Redesigning a nanobody against ribosomal protein L14e

The surface that our nanobody covered on its target, the archaeal 50S ribosomal protein L14e, consisted of a strand, a helix and the loops beside them. Every structure you will meet here, and every gain, loss or tie, was estimated by computation rather than measured.

Our target was: MFKPGLICRKTAGQEKGRVCIVLDVKDNLATIDGYVRKRKCNIGHLEPLASVELPNGASHEDILVLLEASGFKNGGIDKKKKAMKERWKKKSKAR

Our starting binder was: EVQLVESGGGLVQAGGSLRLSCVASGITDDMYHAAWYRQPPGNERDWVATIVNDMRAYADSVKGRFTVSRDNAKNTLYLQMNSLEPEDTATYYCWDARANIWGQGTLVTVSS

The two are predicted to dock like this:
Amino acid sequence: MFKPGLICRKTAGQEKGRVCIVLDVKDNLATIDGYVRKRKCNIGHLEPLASVELPNGASHEDILVLLEASGFKNGGIDKKKKAMKERWKKKSKAR
Amino acid sequence: EVQLVESGGGLVQAGGSLRLSCVASGITDDMYHAAWYRQPPGNERDWVATIVNDMRAYADSVKGRFTVSRDNAKNTLYLQMNSLEPEDTATYYCWDARANIWGQGTLVTVSS
Repeated sequence: MFKPGLICRKTAGQEKGRVCIVLDVKDNLATIDGYVRKRKCNIGHLEPLASVELPNGASHEDILVLLEASGFKNGGIDKKKKAMKERWKKKSKAR
Repeated sequence: EVQLVESGGGLVQAGGSLRLSCVASGITDDMYHAAWYRQPPGNERDWVATIVNDMRAYADSVKGRFTVSRDNAKNTLYLQMNSLEPEDTATYYCWDARANIWGQGTLVTVSS
């Protein structure tokens, strides 16, 4: 299930809600990078969103560009998701 | 000035294939950081695929069926779409992430 090239959202910890890419997996630990500091993270704290074909040597900066270009924002906390949807609806009617 | 022009859309039966092209003009740009989006009729624009240098990402709905690629000599981005389904019906747009510009779109209609 979890493998290099998986785009995930963190579900726990201080960086909860932030999007990252799995760079490597050993047992139940994933090395992640993205809108989080590069680190090892328990796979139980990651929610899969999409996948990436990762060649060797992908830089942190290129990973951030990929996430932005793919519509994954440095998403804040899940608790604000409802408020963003309401603002989206109001902006859509004004446009 | 950078402009993006998509082409290759059309009517295709389910199970068929199409190859979309996006040609960048305005010359000093490269398509190293680009994406395809699509807008189904009456819906919002959805992400489809992204290419950043050698990284390629796909939305789950198209993974295994669509391939994004780039020909730097021609300043052209491609989207190879295989095993097309009626749900793939949309206007497809390319987007240059560095310039933050969109093409005009090319319509793909997949009939059952």

Residues were numbered sequentially along each chain, without an antibody scheme. The binder's CDR2 loop lay along the target's strand and reached across to the helix, where framework residues, CDR1 and CDR3 also made contact. Each trial made one replacement in the binder and was compared with the baseline, the best design up to that point.

1. We began in CDR2 with valine 52 to aspartate. The valine had packed against Val65 and Leu66 on the target's helix. The computed result was much weaker binding, with no reliable pose. A charged group was probably costly to bury against those two hydrocarbon side chains.

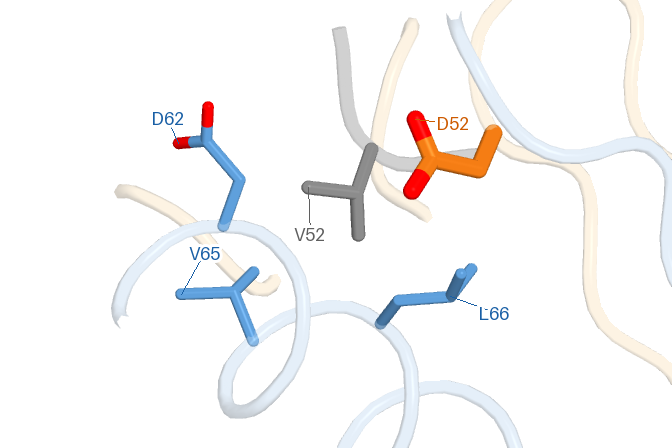
Valine 52 to aspartate beside target Asp62, Val65 and Leu66, with the old side chain gray, the new one orange and the target's residues blue. Here and below, any dashes link polar atoms that lie close in one sampled model; a bond that most other predictions lack is treated as absent in the text.

2. Next door, we tried asparagine 53 to glycine. The asparagine had made a hydrogen bond to the target's Asp62. The predicted outcome was a severely destabilized complex, whose arrangement was uncertain. Glycine offered no side chain for that bond, and it may also have loosened CDR2.

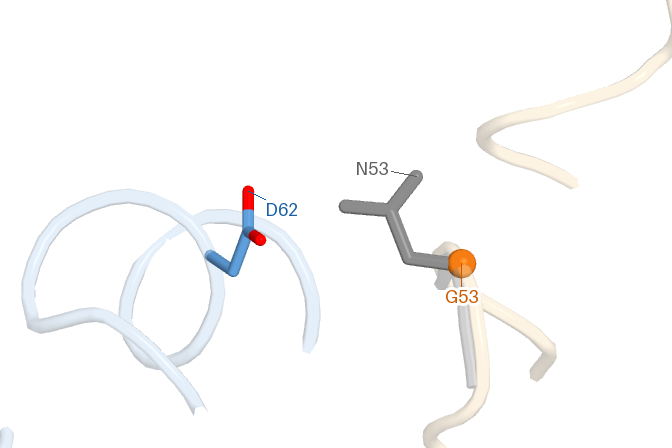
Asparagine 53 to glycine, laid onto the earlier pose, near target Asp62.

3. Then came arginine 56 to glutamine. This CDR2 arginine had held the target's Glu53 through a backbone hydrogen bond, packing and a salt bridge. Introduced into this binder, glutamine was a major setback for predicted binding, and no convincing pose emerged. It could in principle keep the backbone bond, so suspicion fell on the missing charge.

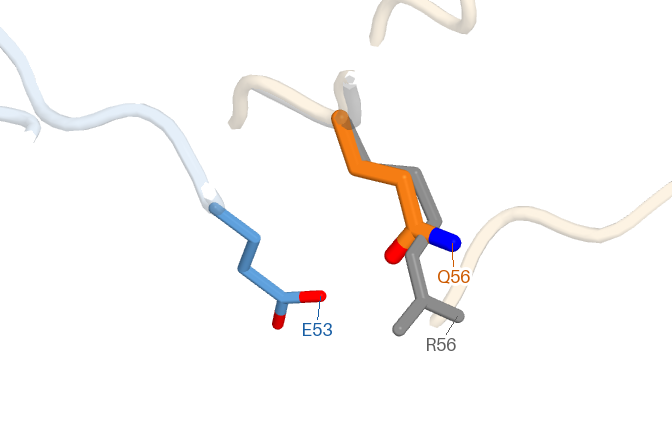
Arginine 56 to glutamine, laid onto the earlier pose, near target Glu53.

4. We returned to the valine facing the target's Val65 and Leu66, with valine 52 to phenylalanine. The thing to know is that it greatly weakened the modelled interaction, leaving the binder's placement unresolved. Being hydrophobic was apparently not enough, and the ring was probably too large for the space.

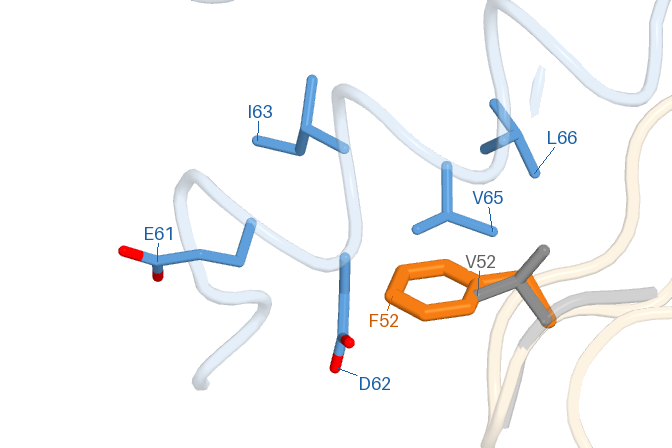
Valine 52 to phenylalanine, laid onto the earlier pose, with target Asp62, Val65 and Leu66.

5. Arginine 56 to threonine again replaced the partner of the target's Glu53. After this replacement, the binder showed a large loss in predicted affinity relative to the baseline, and had no dependable pose. Threonine suits strands, but it presumably lacked the reach and charge to engage the glutamate.

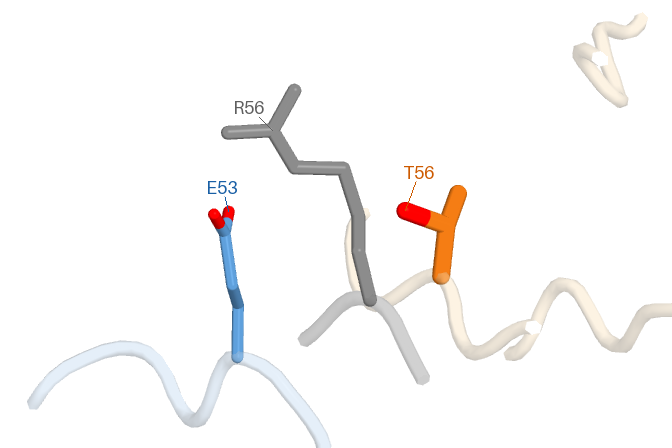
Arginine 56 to threonine near target Glu53.

6. With valine 52 to histidine, a polar ring took the place against the target's Val65 and Leu66. Binding was computed to be far weaker, and the model could not place the binder with confidence. Together with aspartate and phenylalanine, this suggested a site for something both compact and nonpolar.

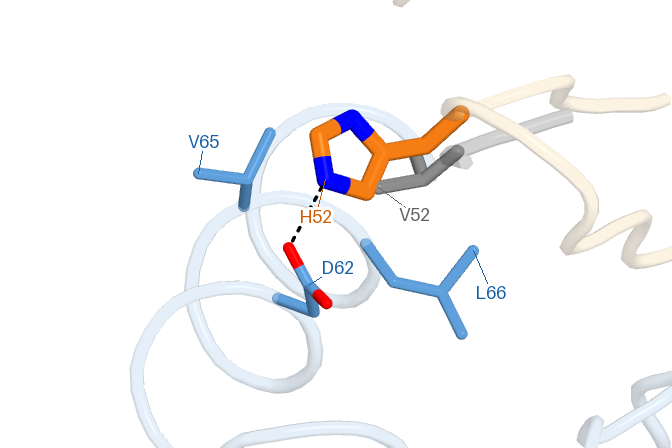
Valine 52 to histidine with target Asp62, Val65 and Leu66.

7. At the end of CDR2 we tried tyrosine 58 to glutamine. The tyrosine had made a backbone-to-backbone hydrogen bond with the target's Ser51. This left the modelled complex about as stable as before, and we kept the tyrosine. Glutamine only grazed Ser51, so neither the ring nor that particular contact seemed decisive.

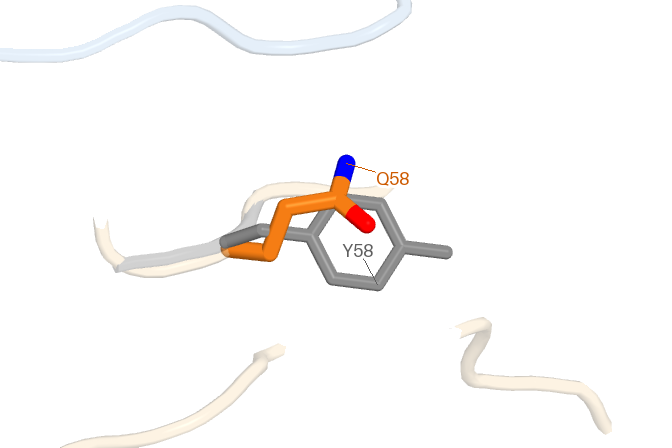
Tyrosine 58 to glutamine, with the old binder laid onto the new pose and no target residue close enough to draw.

8. Aspartate 54 to arginine reversed a charge in CDR2, where the aspartate had rested on the target's loop residue Pro55. In this binder it was an improvement for predicted binding, and it became the baseline. Arginine still packed on Pro55, while the binder's Ala35 and Ala97 both gained contact with the target's Ala69. No new salt bridge appeared, but a positive charge may have suited a neighborhood that included the target's Glu53 and Asp62.

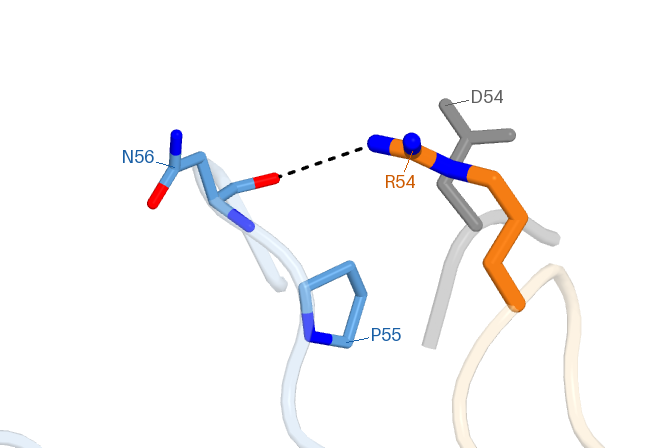
Aspartate 54 to arginine beside target Pro55 and Asn56.

9. Now carrying Arg54, we moved to CDR3 for asparagine 100 to aspartate. The asparagine had no consistent contact with the target. The replacement weakened the predicted interaction. Aspartate had no consistent partner either, so the contacts did not explain the loss.

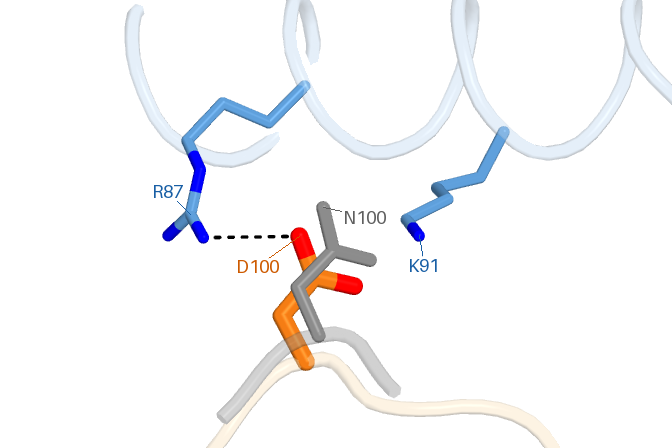
Asparagine 100 to aspartate, with the old binder laid onto the new pose, near target Arg87 and Lys91.

10. Next was arginine 56 to lysine. In this baseline, the arginine packed on the target's Glu53 and bonded to its backbone. Afterwards, the binder was roughly level with the baseline in predicted affinity, and arginine stayed. Lysine preserved both contacts, suggesting that a long, positive side chain mattered more than arginine's particular head group.

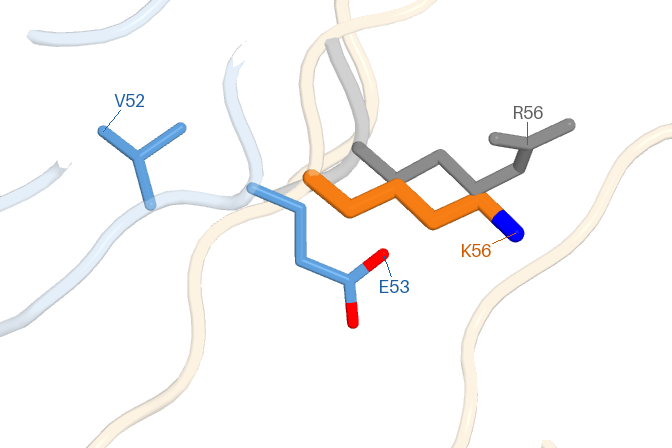
Arginine 56 to lysine beside target Val52 and Glu53.

11. Arginine 54 to glycine removed the side chain lying on the target's Pro55. The calculation gave much weaker binding. The pose shifted, and glycine merely brushed the target's Glu53 and Pro55. The binder's Arg45 picked up the target's Trp88, but its Ala35 lost the target's Ala69 and its Met55 lost the target's Val52. Less packing and a more flexible loop may have unsettled the whole interface.

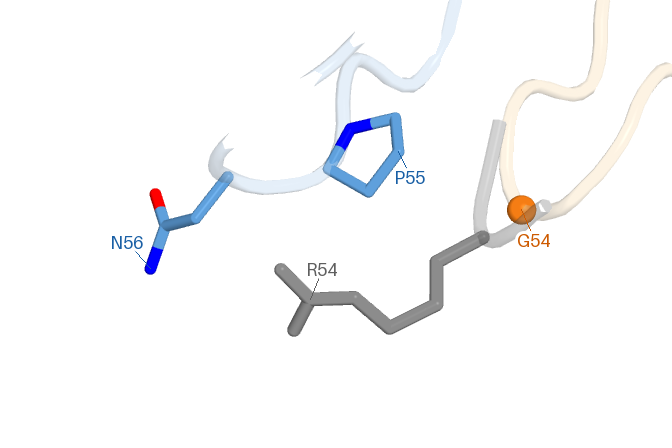
Arginine 54 to glycine beside target Pro55 and Asn56.

12. At that same contact with the target's Pro55, we tried arginine 54 to valine. This was predicted to destabilize the complex badly, and no trustworthy pose remained. Since aspartate had been tolerated, losing the positive charge seemed only part of the story. Valine branches close to the backbone, which may have strained the loop.

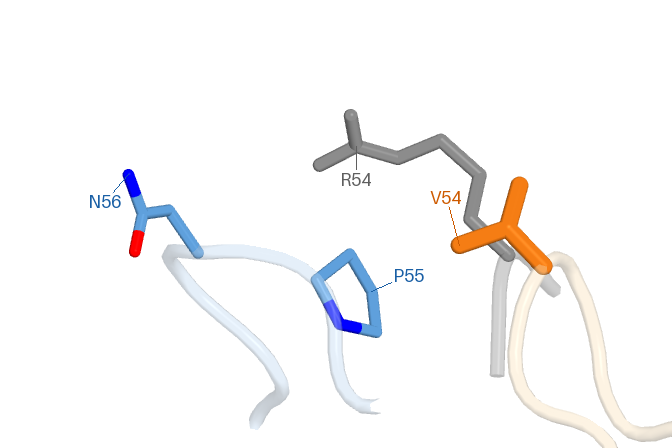
Arginine 54 to valine beside target Pro55 and Asn56.

13. Arginine 56 to glutamate reversed the charge on the residue that packed and bonded with the target's Glu53. For modelled binding it was a severe setback, with the docking left uncertain. Two neighboring carboxylates would be expected to repel each other.

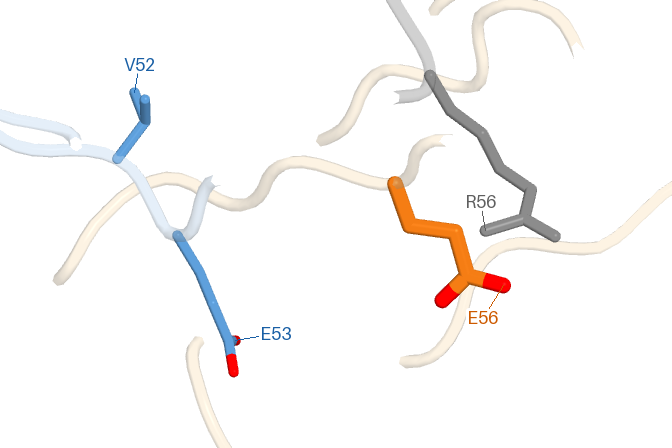
Arginine 56 to glutamate beside target Val52 and Glu53.

14. Arginine 56 to tryptophan offered the target's Glu53 a broad ring to pack against instead. What you should know is that the predicted interaction became far weaker and lacked a well-defined pose. Bulk apparently could not stand in for charge: of the residues tried here, only arginine and lysine held up.

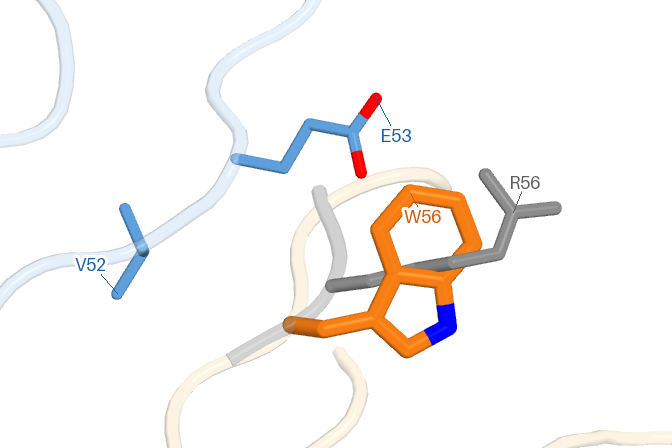
Arginine 56 to tryptophan beside target Val52 and Glu53.

15. In CDR1 we tried alanine 35 to leucine, where the alanine touched Ala69 on the target's helix. The binder then showed a steep loss in computed affinity, with no settled placement. Leucine probably crowded the helix or the surrounding binder side chains.

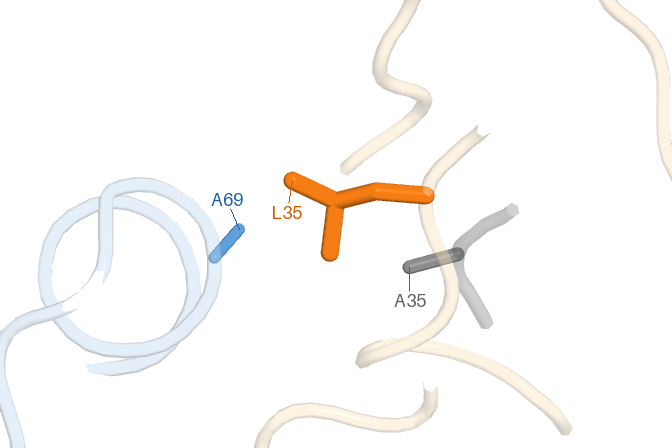
Alanine 35 to leucine near target Ala69.

16. Arginine 54 to isoleucine put a longer hydrocarbon than valine against the target's Pro55. We computed much weaker binding and obtained no credible pose. Isoleucine shares valine's early branching and nonpolar character, and either feature could have been unwelcome in this loop.

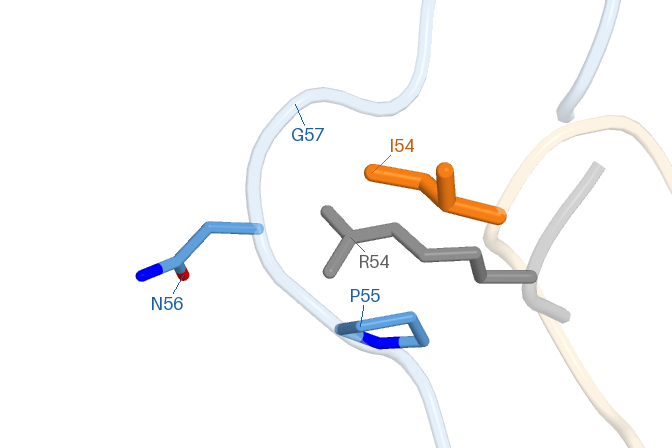
Arginine 54 to isoleucine with target Pro55, Asn56 and Gly57.

17. Alanine 57 to glycine removed a single methyl group from CDR2, one that had packed on the target's Val52 and Leu66. The predicted outcome was a far less stable complex, without a clear arrangement. That methyl probably filled a gap between the target's strand and helix, and glycine may also have slackened the binder's backbone.

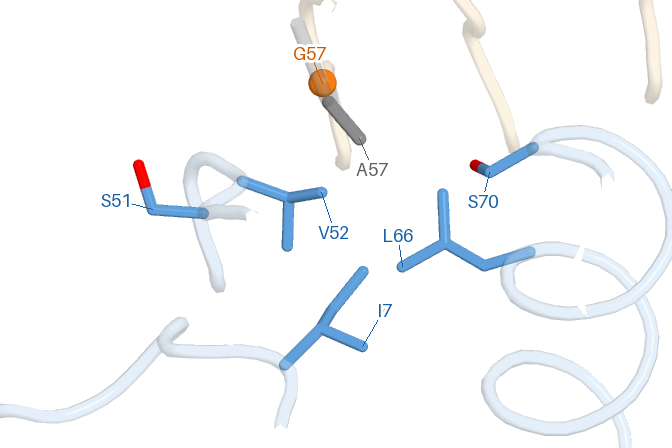
Alanine 57 to glycine with target Val52, Leu66 and Ser70.

18. Then we tried methionine 55 to tryptophan. This CDR2 methionine had nestled among the target's Val52, Leu54, Pro55, Asp62, Ile63 and Leu66. Tryptophan was a large setback for predicted binding, and the binder could not be reliably positioned. A slender, flexible chain could follow that mostly hydrophobic pocket, whereas a rigid double ring probably could not.

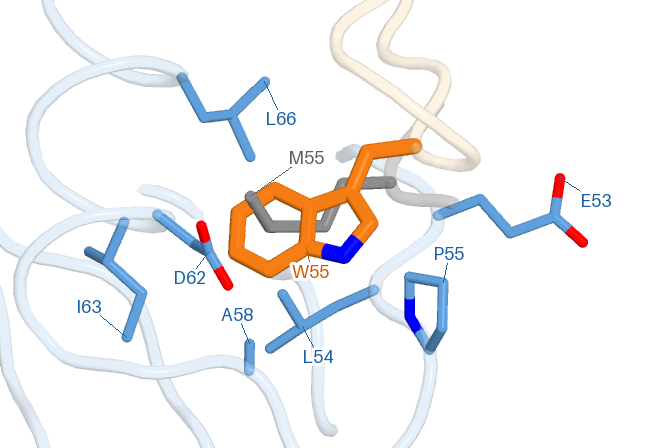
Methionine 55 to tryptophan among target Leu54, Pro55, Asp62, Ile63 and Leu66.

19. In CDR3 we tried alanine 97 to tyrosine, where the alanine had touched only the target's Ala69. This strengthened the modelled interaction and became the baseline. Tyrosine packed on the target's Val65, Glu68 and Ala69 and made a hydrogen bond to Glu68. Elsewhere, the binder's Lys63 gained packing on the target's Ser51, while its Ala35 lost Ala69. There was apparently room here for a ring to cover more helix and bring a hydroxyl to an acidic partner.

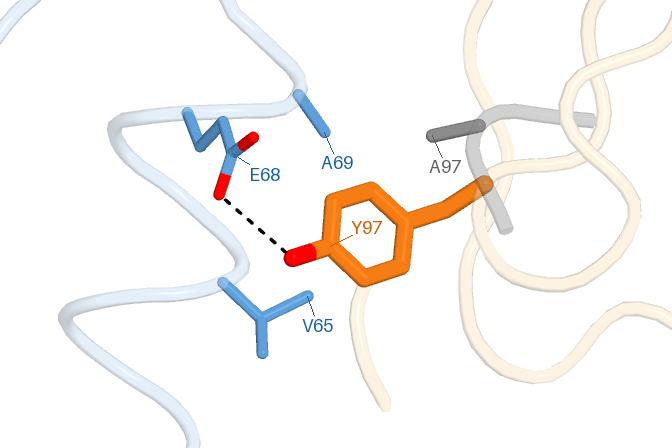
Alanine 97 to tyrosine, with the old binder laid onto the new pose, beside target Val65, Glu68 and Ala69.

The best design overall thus carried two replacements, aspartate 54 to arginine and alanine 97 to tyrosine. Its predicted binding was far better than at the start, although confidence in the modelled interface was only moderate.

Its sequence was: EVQLVESGGGLVQAGGSLRLSCVASGITDDMYHAAWYRQPPGNERDWVATIVNRMRAYADSVKGRFTVSRDNAKNTLYLQMNSLEPEDTATYYCWDYRANIWGQGTLVTVSS

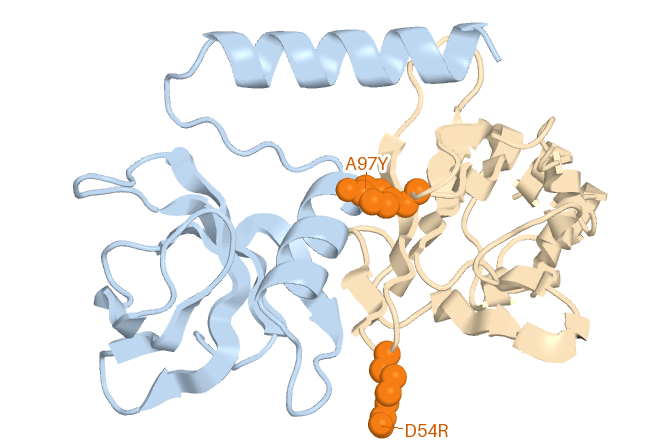
The final complex, with the target pale blue, the binder pale orange and the side chains that differ from the start as orange spheres.

So what did this target want from a binder? Between its strand and helix, the predictions favored closely fitted nonpolar side chains: the binder's Val52 against the target's Val65 and Leu66, Met55 in the pocket, and Ala57 against the target's Val52 and Leu66. The binder's framework residues Tyr37 and Trp47, along with Thr50, met the end of the helix, but were never varied.

Around that core, the predictions favored partners for the target's acidic residues: asparagine at binder position 53 for Asp62, arginine or lysine at 56 for Glu53, and tyrosine at 97 for Glu68 and the adjoining helix. Arginine was preferred at 54, over the target's Pro55, while 58 accepted either tyrosine or glutamine.

They argued against extra bulk at binder positions 35, 52 and 55, glycine at 53, 54 or 57, and valine or isoleucine at 54. They also disfavored an acid at 52 or 100, and giving up the positive charge at 56.